Interviewer: The target is an exo-alpha-sialidase from a Planctomycetaceae bacterium, possibly just one domain: MNGPSIAGHATQVAVAWFTRPESRDPQVRLARSQDAGEHFGQVVTIDQERPLGRPAVAVLSDGSAFVCWLRRAAGHSELCAARVVEEGRIATQWTLATVSAGRASGFPRVTADGLAAIVCWTNGNAPDSTVRAVRVSFAR

The starting binder is a nanobody: EVQLVESGGGQVETGGSLRLSCQASGSTFSKYLMAWFRQRPGKEREFVATIAAIGGIITYGSSVKGRFTISRDNAKSTVYLQMNSLKPEDTAVYYCYASQIYNKSWGQGTQVTVSS

Folding the sequences together gives this model.
Amino acid sequence: MNGPSIAGHATQVAVAWFTRPESRDPQVRLARSQDAGEHFGQVVTIDQERPLGRPAVAVLSDGSAFVCWLRRAAGHSELCAARVVEEGRIATQWTLATVSAGRASGFPRVTADGLAAIVCWTNGNAPDSTVRAVRVSFAR
Amino acid sequence: EVQLVESGGGQVETGGSLRLSCQASGSTFSKYLMAWFRQRPGKEREFVATIAAIGGIITYGSSVKGRFTISRDNAKSTVYLQMNSLKPEDTAVYYCYASQIYNKSWGQGTQVTVSS
């Protein structure tokens, strides 16, 4: 399931979604609003090289968006993240964790705590699947 | 592109310890998630441990948690795996792995053999 994810902070809203434009490779995209969802700005392409999707987004206290999603790797999946700042610029992106293969693995969720993102996801196969959680903090 | 070279493998008795090292060269080491995987005889490659580039995020496979410790030294572009309380079932080829979104690399592997 690859539904969109939405988050807000004050009047700032971010939406991240997975899409397959026309006959192209799948993508993860982001759009943000500064007016509580009345108008959304330019679409930012987060990942256009065949992500698995399952995006999750949080809006940090400085208005930046923290987006996480999944990519396929050999024999496992990877939880990826990006921080998007002013003007849609991707300030950083990186791989946060490896996630075991399996139908129950890799449903990320994220929330904000000031300038930190708290990310959780499912990992492992039945009967031993678990929920993992991490805190990613930014300076300032 | 990142090139990875493992070292520190060898033969050790049950209950012993080994420290594996993985030296990275090429790209900026500090931006990569680093990991160890292993392939035991007759088995598929399996996850052992990861250490992320950001947030100090470390994860372990269930069979090694509490016995193995992953660490990194960004100044030396090196990741380590300290393996304590080794068991015969830890016998495997251990592979270093690096990942940053689209860029992924594997080392050639180093053999660890734990004798009874």

Where do they meet?

Designer: Mostly on the target's strands, where Trp94, Leu96 and Val134 offer hydrophobic surface and Asp47, Arg71 and Glu78 carry charges. Numbering runs sequentially along each chain, without an antibody scheme. All structures and outcomes here are computed, and no binder has been made or tested.

Interviewer: Each round mutates the template, the best design so far. What does Ser99→Gly do in CDR3?

Designer: It ranks far lower. Ser99 hydrogen-bonds to the target's Glu78, and with glycine no reliable binding pose emerges. Losing the hydroxyl and loosening the loop could both contribute.

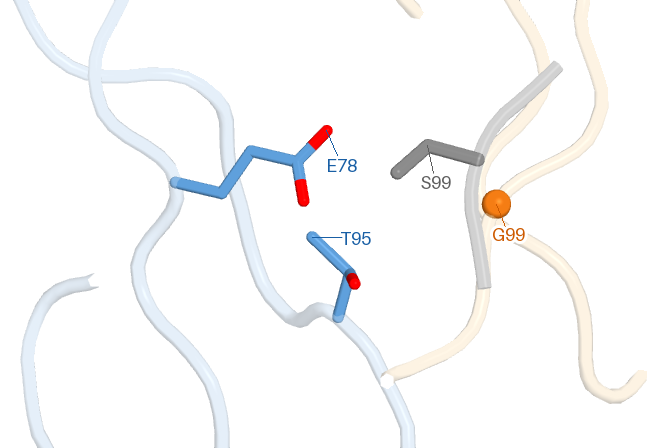
Ser99→Gly beside Glu78 and Thr95, with the old side chain gray, the new orange and target residues blue. Throughout, dashed lines are the polar contacts of just the one model drawn; the discussion ignores those that don't recur across predictions.

Interviewer: And Ile54→Val + Ile101→Ser?

Designer: The pair scores far below the template. CDR2's Ile54 rests on the target's Trp94, and CDR3's Ile101 on Cys80, Gln93 and Trp94. The variant's placement is uncertain, perhaps because hydrophobic cover shrinks, but neither mutation can be blamed individually.

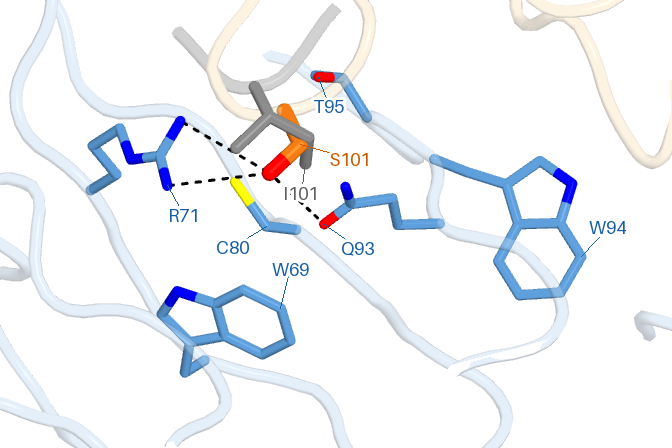
Ile101→Ser near Cys80, Gln93 and Trp94.

Interviewer: What about Tyr102→Phe in CDR3?

Designer: That ranks lower. The ring still lies against the target's Asp47, Glu49 and Arg71, but the hydrogen bond to Asp47 is gone. An aromatic ring among these charges may need that polar compensation.

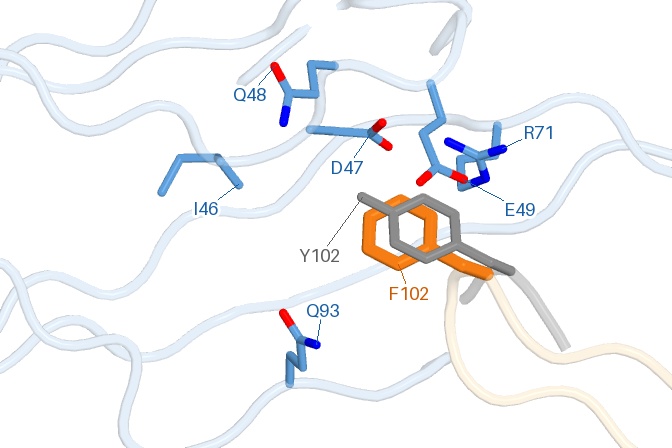
Tyr102→Phe with Asp47, Glu49 and Arg71.

Interviewer: Ser99→Ile?

Designer: It ranks far lower, with no dependable pose. Isoleucine cannot replace serine's hydrogen bond to the target's Glu78, and its greasy bulk probably suits the carboxylate poorly.

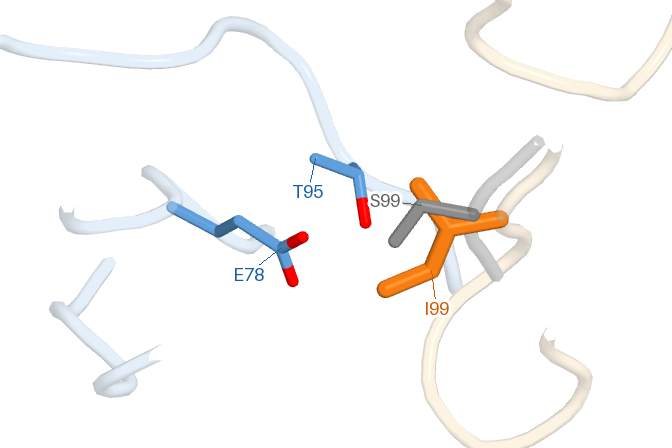
Ser99→Ile next to Glu78 and Thr95.

Interviewer: How does Leu33→Val fare in CDR1?

Designer: Far below the template. Leucine touches the target's Thr95 and Ala97, whereas the variant cannot be placed confidently. Valine may be too short to reach that strand.

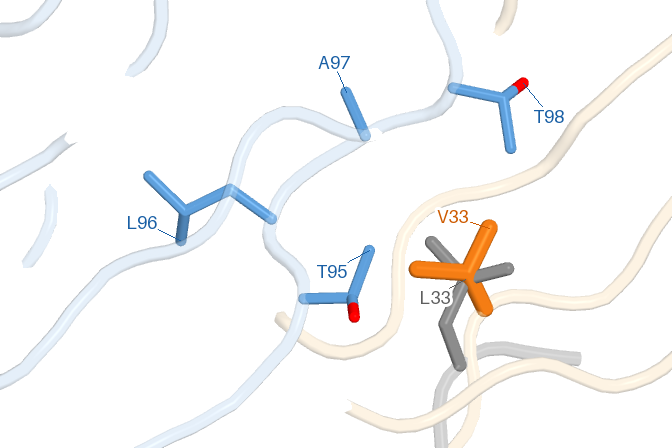
Leu33→Val facing Thr95 and Ala97.

Interviewer: Gly56→Asn + Tyr102→Ile?

Designer: This ranks higher and becomes the template. CDR2 position 56 makes no lasting contact before or after. Ile102 keeps only the target's Glu49, giving up Asp47 and Arg71, so tyrosine's hydrogen bond is dispensable here. Meanwhile, the binder's Ser99 gains packing and a hydrogen bond with Thr95, and its Gln100 bonds to Gln93's backbone. CDR3 may settle better, though the credit belongs to the pair.

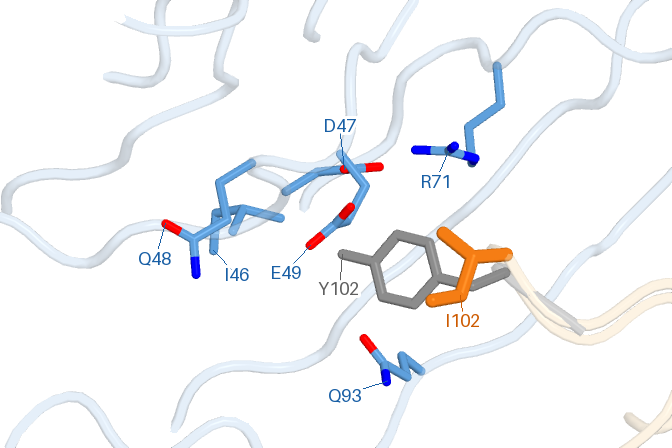
Tyr102→Ile with Asp47, Glu49 and Arg71.

Interviewer: What happens with Tyr97→Phe in CDR3?

Designer: It scores far below the template. Phenylalanine still meets the target's His76 but loses both the packing and the hydrogen bond with Glu78. The binder's Ser99 also stops packing against Thr95. Only a hydroxyl is removed, so it looks like an anchor for the loop.

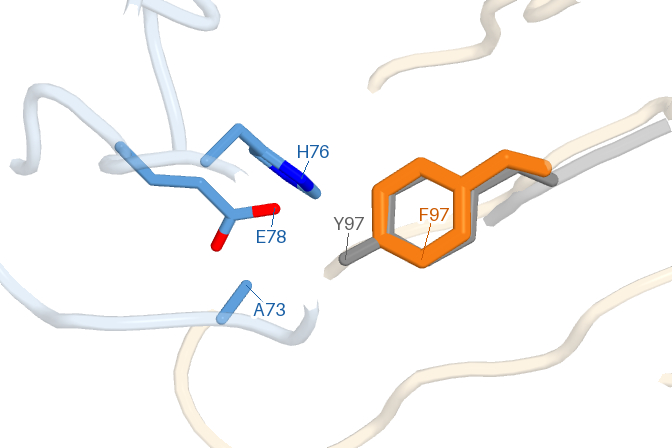
Tyr97→Phe beside His76 and Glu78.

Interviewer: Ile101→Val?

Designer: Valine ranks higher and is carried forward. It preserves contact with the target's Cys80, Gln93 and Trp94 and the backbone hydrogen bond to Thr95. The backbone bond to Arg71 disappears, and the binder's Lys104 leaves Ala73. These losses don't explain the gain; the smaller hydrophobic group may simply fit better.

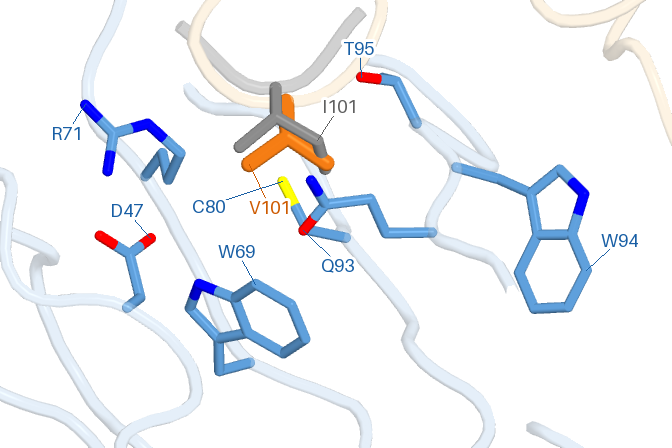
Ile101→Val among Arg71, Cys80, Gln93, Trp94 and Thr95.

Interviewer: And Ser99→Asp?

Designer: The design ranks lower. Aspartate retains serine's contacts with the target's Thr95, but replaces the hydrogen bond to Glu78 with a nearby negative charge, which probably repels it. The binder's Ile54 gains Leu96, while its Thr50 loses Thr98.

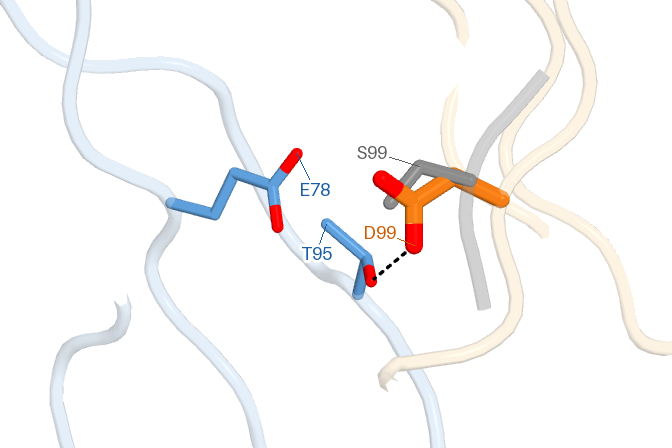
Ser99→Asp near Glu78 and Thr95.

Interviewer: What does Thr59→Gln do in CDR2?

Designer: It scores above the template and replaces it. Threonine hydrogen-bonds to the target's Arg132 in the outgoing design. Glutamine instead lies against Ala97 and bonds to Thr98, including its backbone. The longer reach and an amide that can both donate and accept seem well suited to this strand.

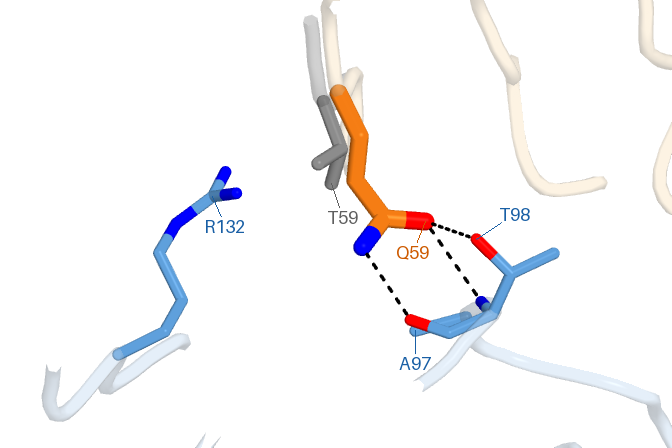
Thr59→Gln with Ala97, Thr98 and Arg132.

Interviewer: Next door, Ile58→Asp?

Designer: That one ranks lower. Both residues hydrogen-bond through their backbone to the target's Arg132, so the contacts offer no explanation. Isoleucine, which favors strands, might support CDR2's shape better.

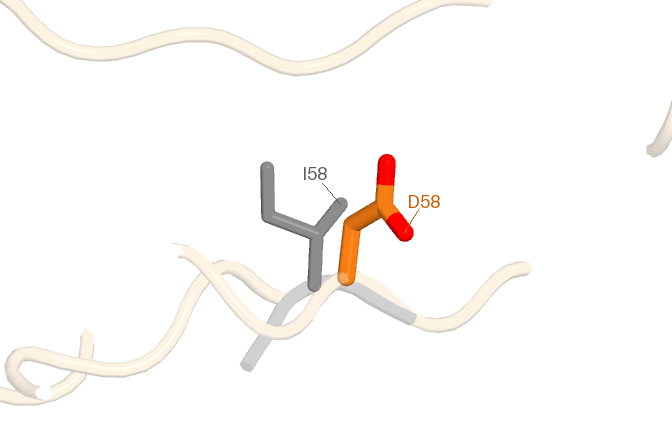
Ile58→Asp, with no target residue near enough to draw.

Interviewer: Ala52→Ile + Tyr97→Leu?

Designer: Together they rank far lower, and the pose becomes uncertain. CDR2's Ala52 sits against the target's Leu96, where isoleucine could be crowded. Leucine cannot make Tyr97's hydrogen bond to Glu78. That echoes the phenylalanine result, although this round cannot separate the effects.

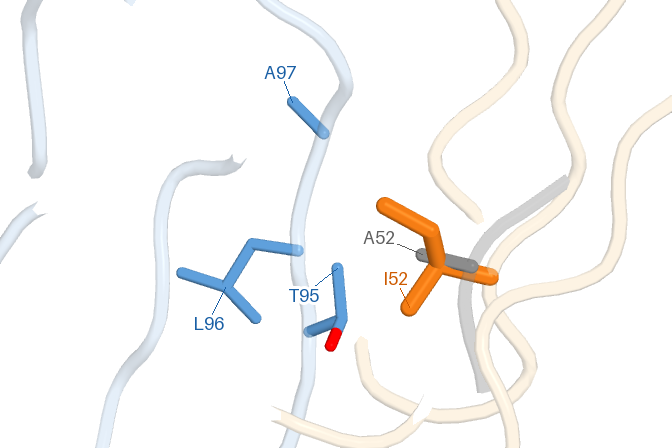
Ala52→Ile near Thr95, Leu96 and Ala97, with the variant laid onto the earlier pose.

Interviewer: How about Ile57→Thr in CDR2?

Designer: Threonine scores below the template. Isoleucine covers the target's Leu96 and Val134, which the smaller, polar residue only grazes. The binder's Ala52, Ile58 and Gln59 also lose contacts with Leu96, Arg132 and Ala97, respectively. This hydrophobic patch apparently steadies much of the loop.

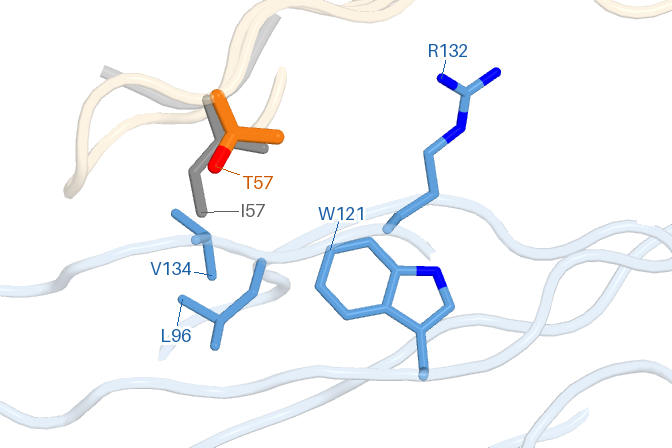
Ile57→Thr with Leu96, Trp121, Arg132 and Val134.

Interviewer: Leu33→His?

Designer: It ranks far lower. Histidine keeps the target's Thr95 and Ala97 and adds a hydrogen bond to Thr98, but loses Leu96. The binder's Phe47 gains contact with Thr98, yet its Ala52 leaves Leu96, and Ile58 and Gln59 lose hydrogen bonds to Arg132 and Thr98. Taken with valine, this suggests that leucine's length and aliphatic shape both matter.

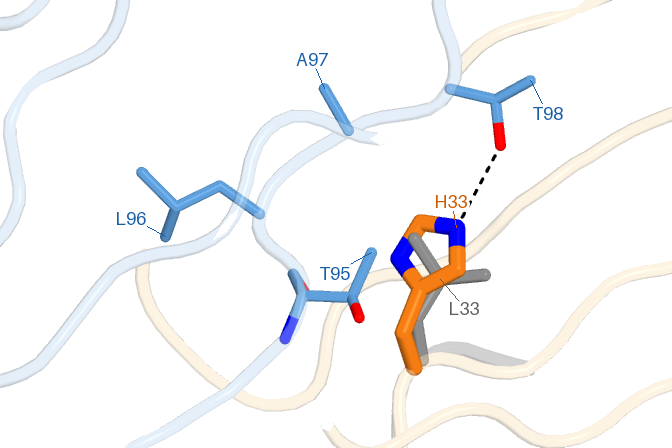
Leu33→His along Thr95, Leu96, Ala97 and Thr98.

Interviewer: Ile58→Ala + Lys104→Glu?

Designer: The combination ranks lower and adopts a different pose. Position 58 loses its backbone bond to the target's Arg132. CDR3's Lys104 forms a salt bridge with Glu78 despite the like charge of nearby Arg71, while glutamate finds no steady partner. Charge reversal is a plausible cause, but it isn't isolated.

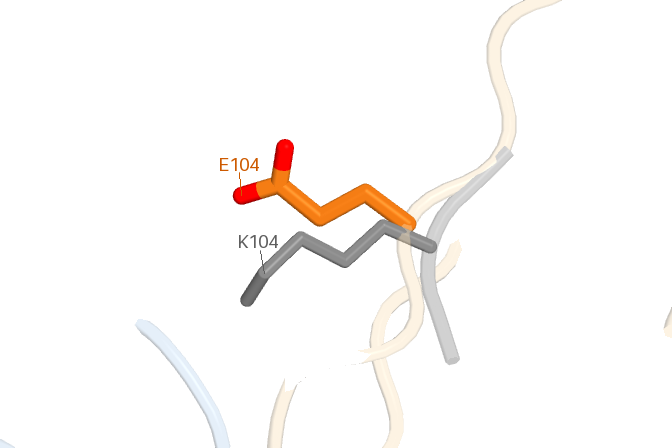
Lys104→Glu, with the old binder laid onto the new pose and no target residue near enough to draw.

Interviewer: What comes of Gly55→Phe in CDR2?

Designer: It scores below the template. Glycine just brushes the target's Arg135 and Val136, whereas the ring settles against Val136 and Ser137. The binder's Tyr97 regains His76, but its Ile54 loses Val136 and Phe138, and Ala52 loses Leu96. The added bulk seems to displace useful packing.

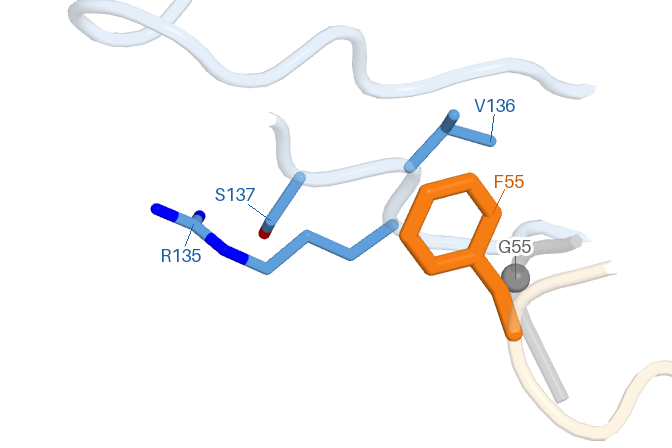
Gly55→Phe by Arg135, Val136 and Ser137.

Interviewer: Lys31→Tyr in CDR1?

Designer: It ranks about level, so the template stays. Lysine hardly reaches the target's Gln93 and Trp94, while tyrosine rests on Thr92. The binder's Ile54 trades Phe138 for Leu96, and its Ile102 picks up Arg71. This looks like a tolerant position at the rim.

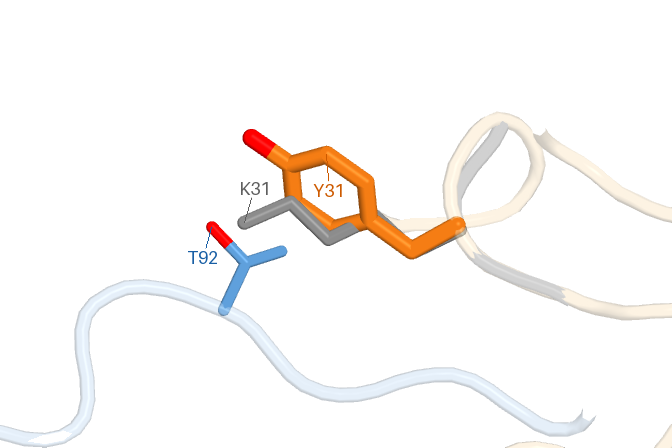
Lys31→Tyr beside Thr92.

Interviewer: And Gln100→Ser in CDR3?

Designer: Serine ranks far lower. Glutamine's hydrogen bond to the target's Gln93 backbone gives way to one from serine's own backbone to Thr95. The binder's Val101 gains Trp69 but loses its bond to Thr95, and Ile102 leaves Glu49. Glutamine's reach probably keeps the loop aligned.

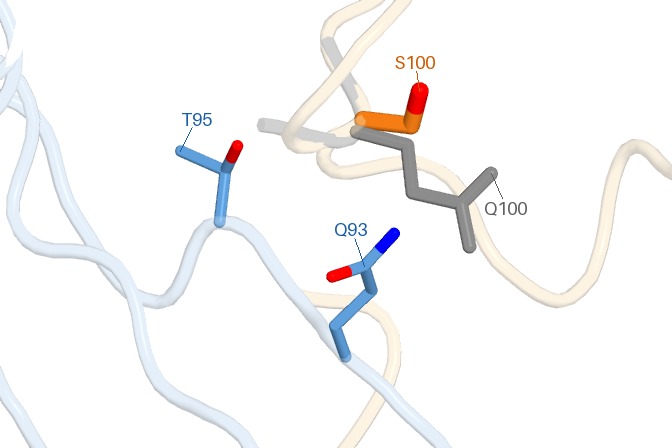
Gln100→Ser with Gln93 and Thr95.

Interviewer: Which design comes out best overall?

Designer: The one carrying Gly56→Asn + Thr59→Gln + Ile101→Val + Tyr102→Ile. It ranks far higher than the start, with a confidently predicted interface.

Its sequence is: EVQLVESGGGQVETGGSLRLSCQASGSTFSKYLMAWFRQRPGKEREFVATIAAIGNIIQYGSSVKGRFTISRDNAKSTVYLQMNSLKPEDTAVYYCYASQVINKSWGQGTQVTVSS

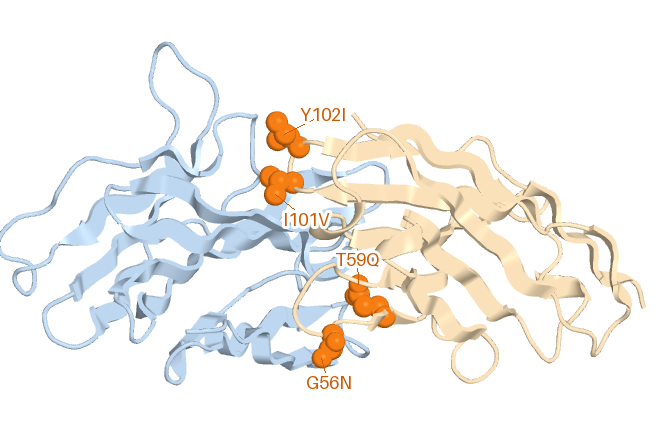
The final complex, with the target pale blue, the binder pale orange and side chains differing from the start as orange spheres.

Interviewer: So what does this target want from a binder?

Designer: The predictions favor hydrogen-bond donors around the target's Glu78: the binder's Tyr97 and small Ser99, with Lys104 supplying a positive charge. Along the target strand from Gln93 to Thr98, they favor glutamines at binder positions 59 and 100 that reach the backbone, with Leu33 and compact Val101 providing aliphatic packing.

The hydrophobic surface of the target's Trp94, Leu96, Val134, Val136 and Phe138 suits the binder's Ala52, Ile54 and Ile57. Isoleucine is also preferred at 58 and, in the presence of Asn56, at 102.

They disfavor removing hydroxyls or adding negative charge near Glu78, shortening Gln100, replacing Leu33 with a shorter or aromatic residue, making position 57 polar, and putting a bulky ring at 55. A new contact seems to help little when it costs the neighboring residues theirs.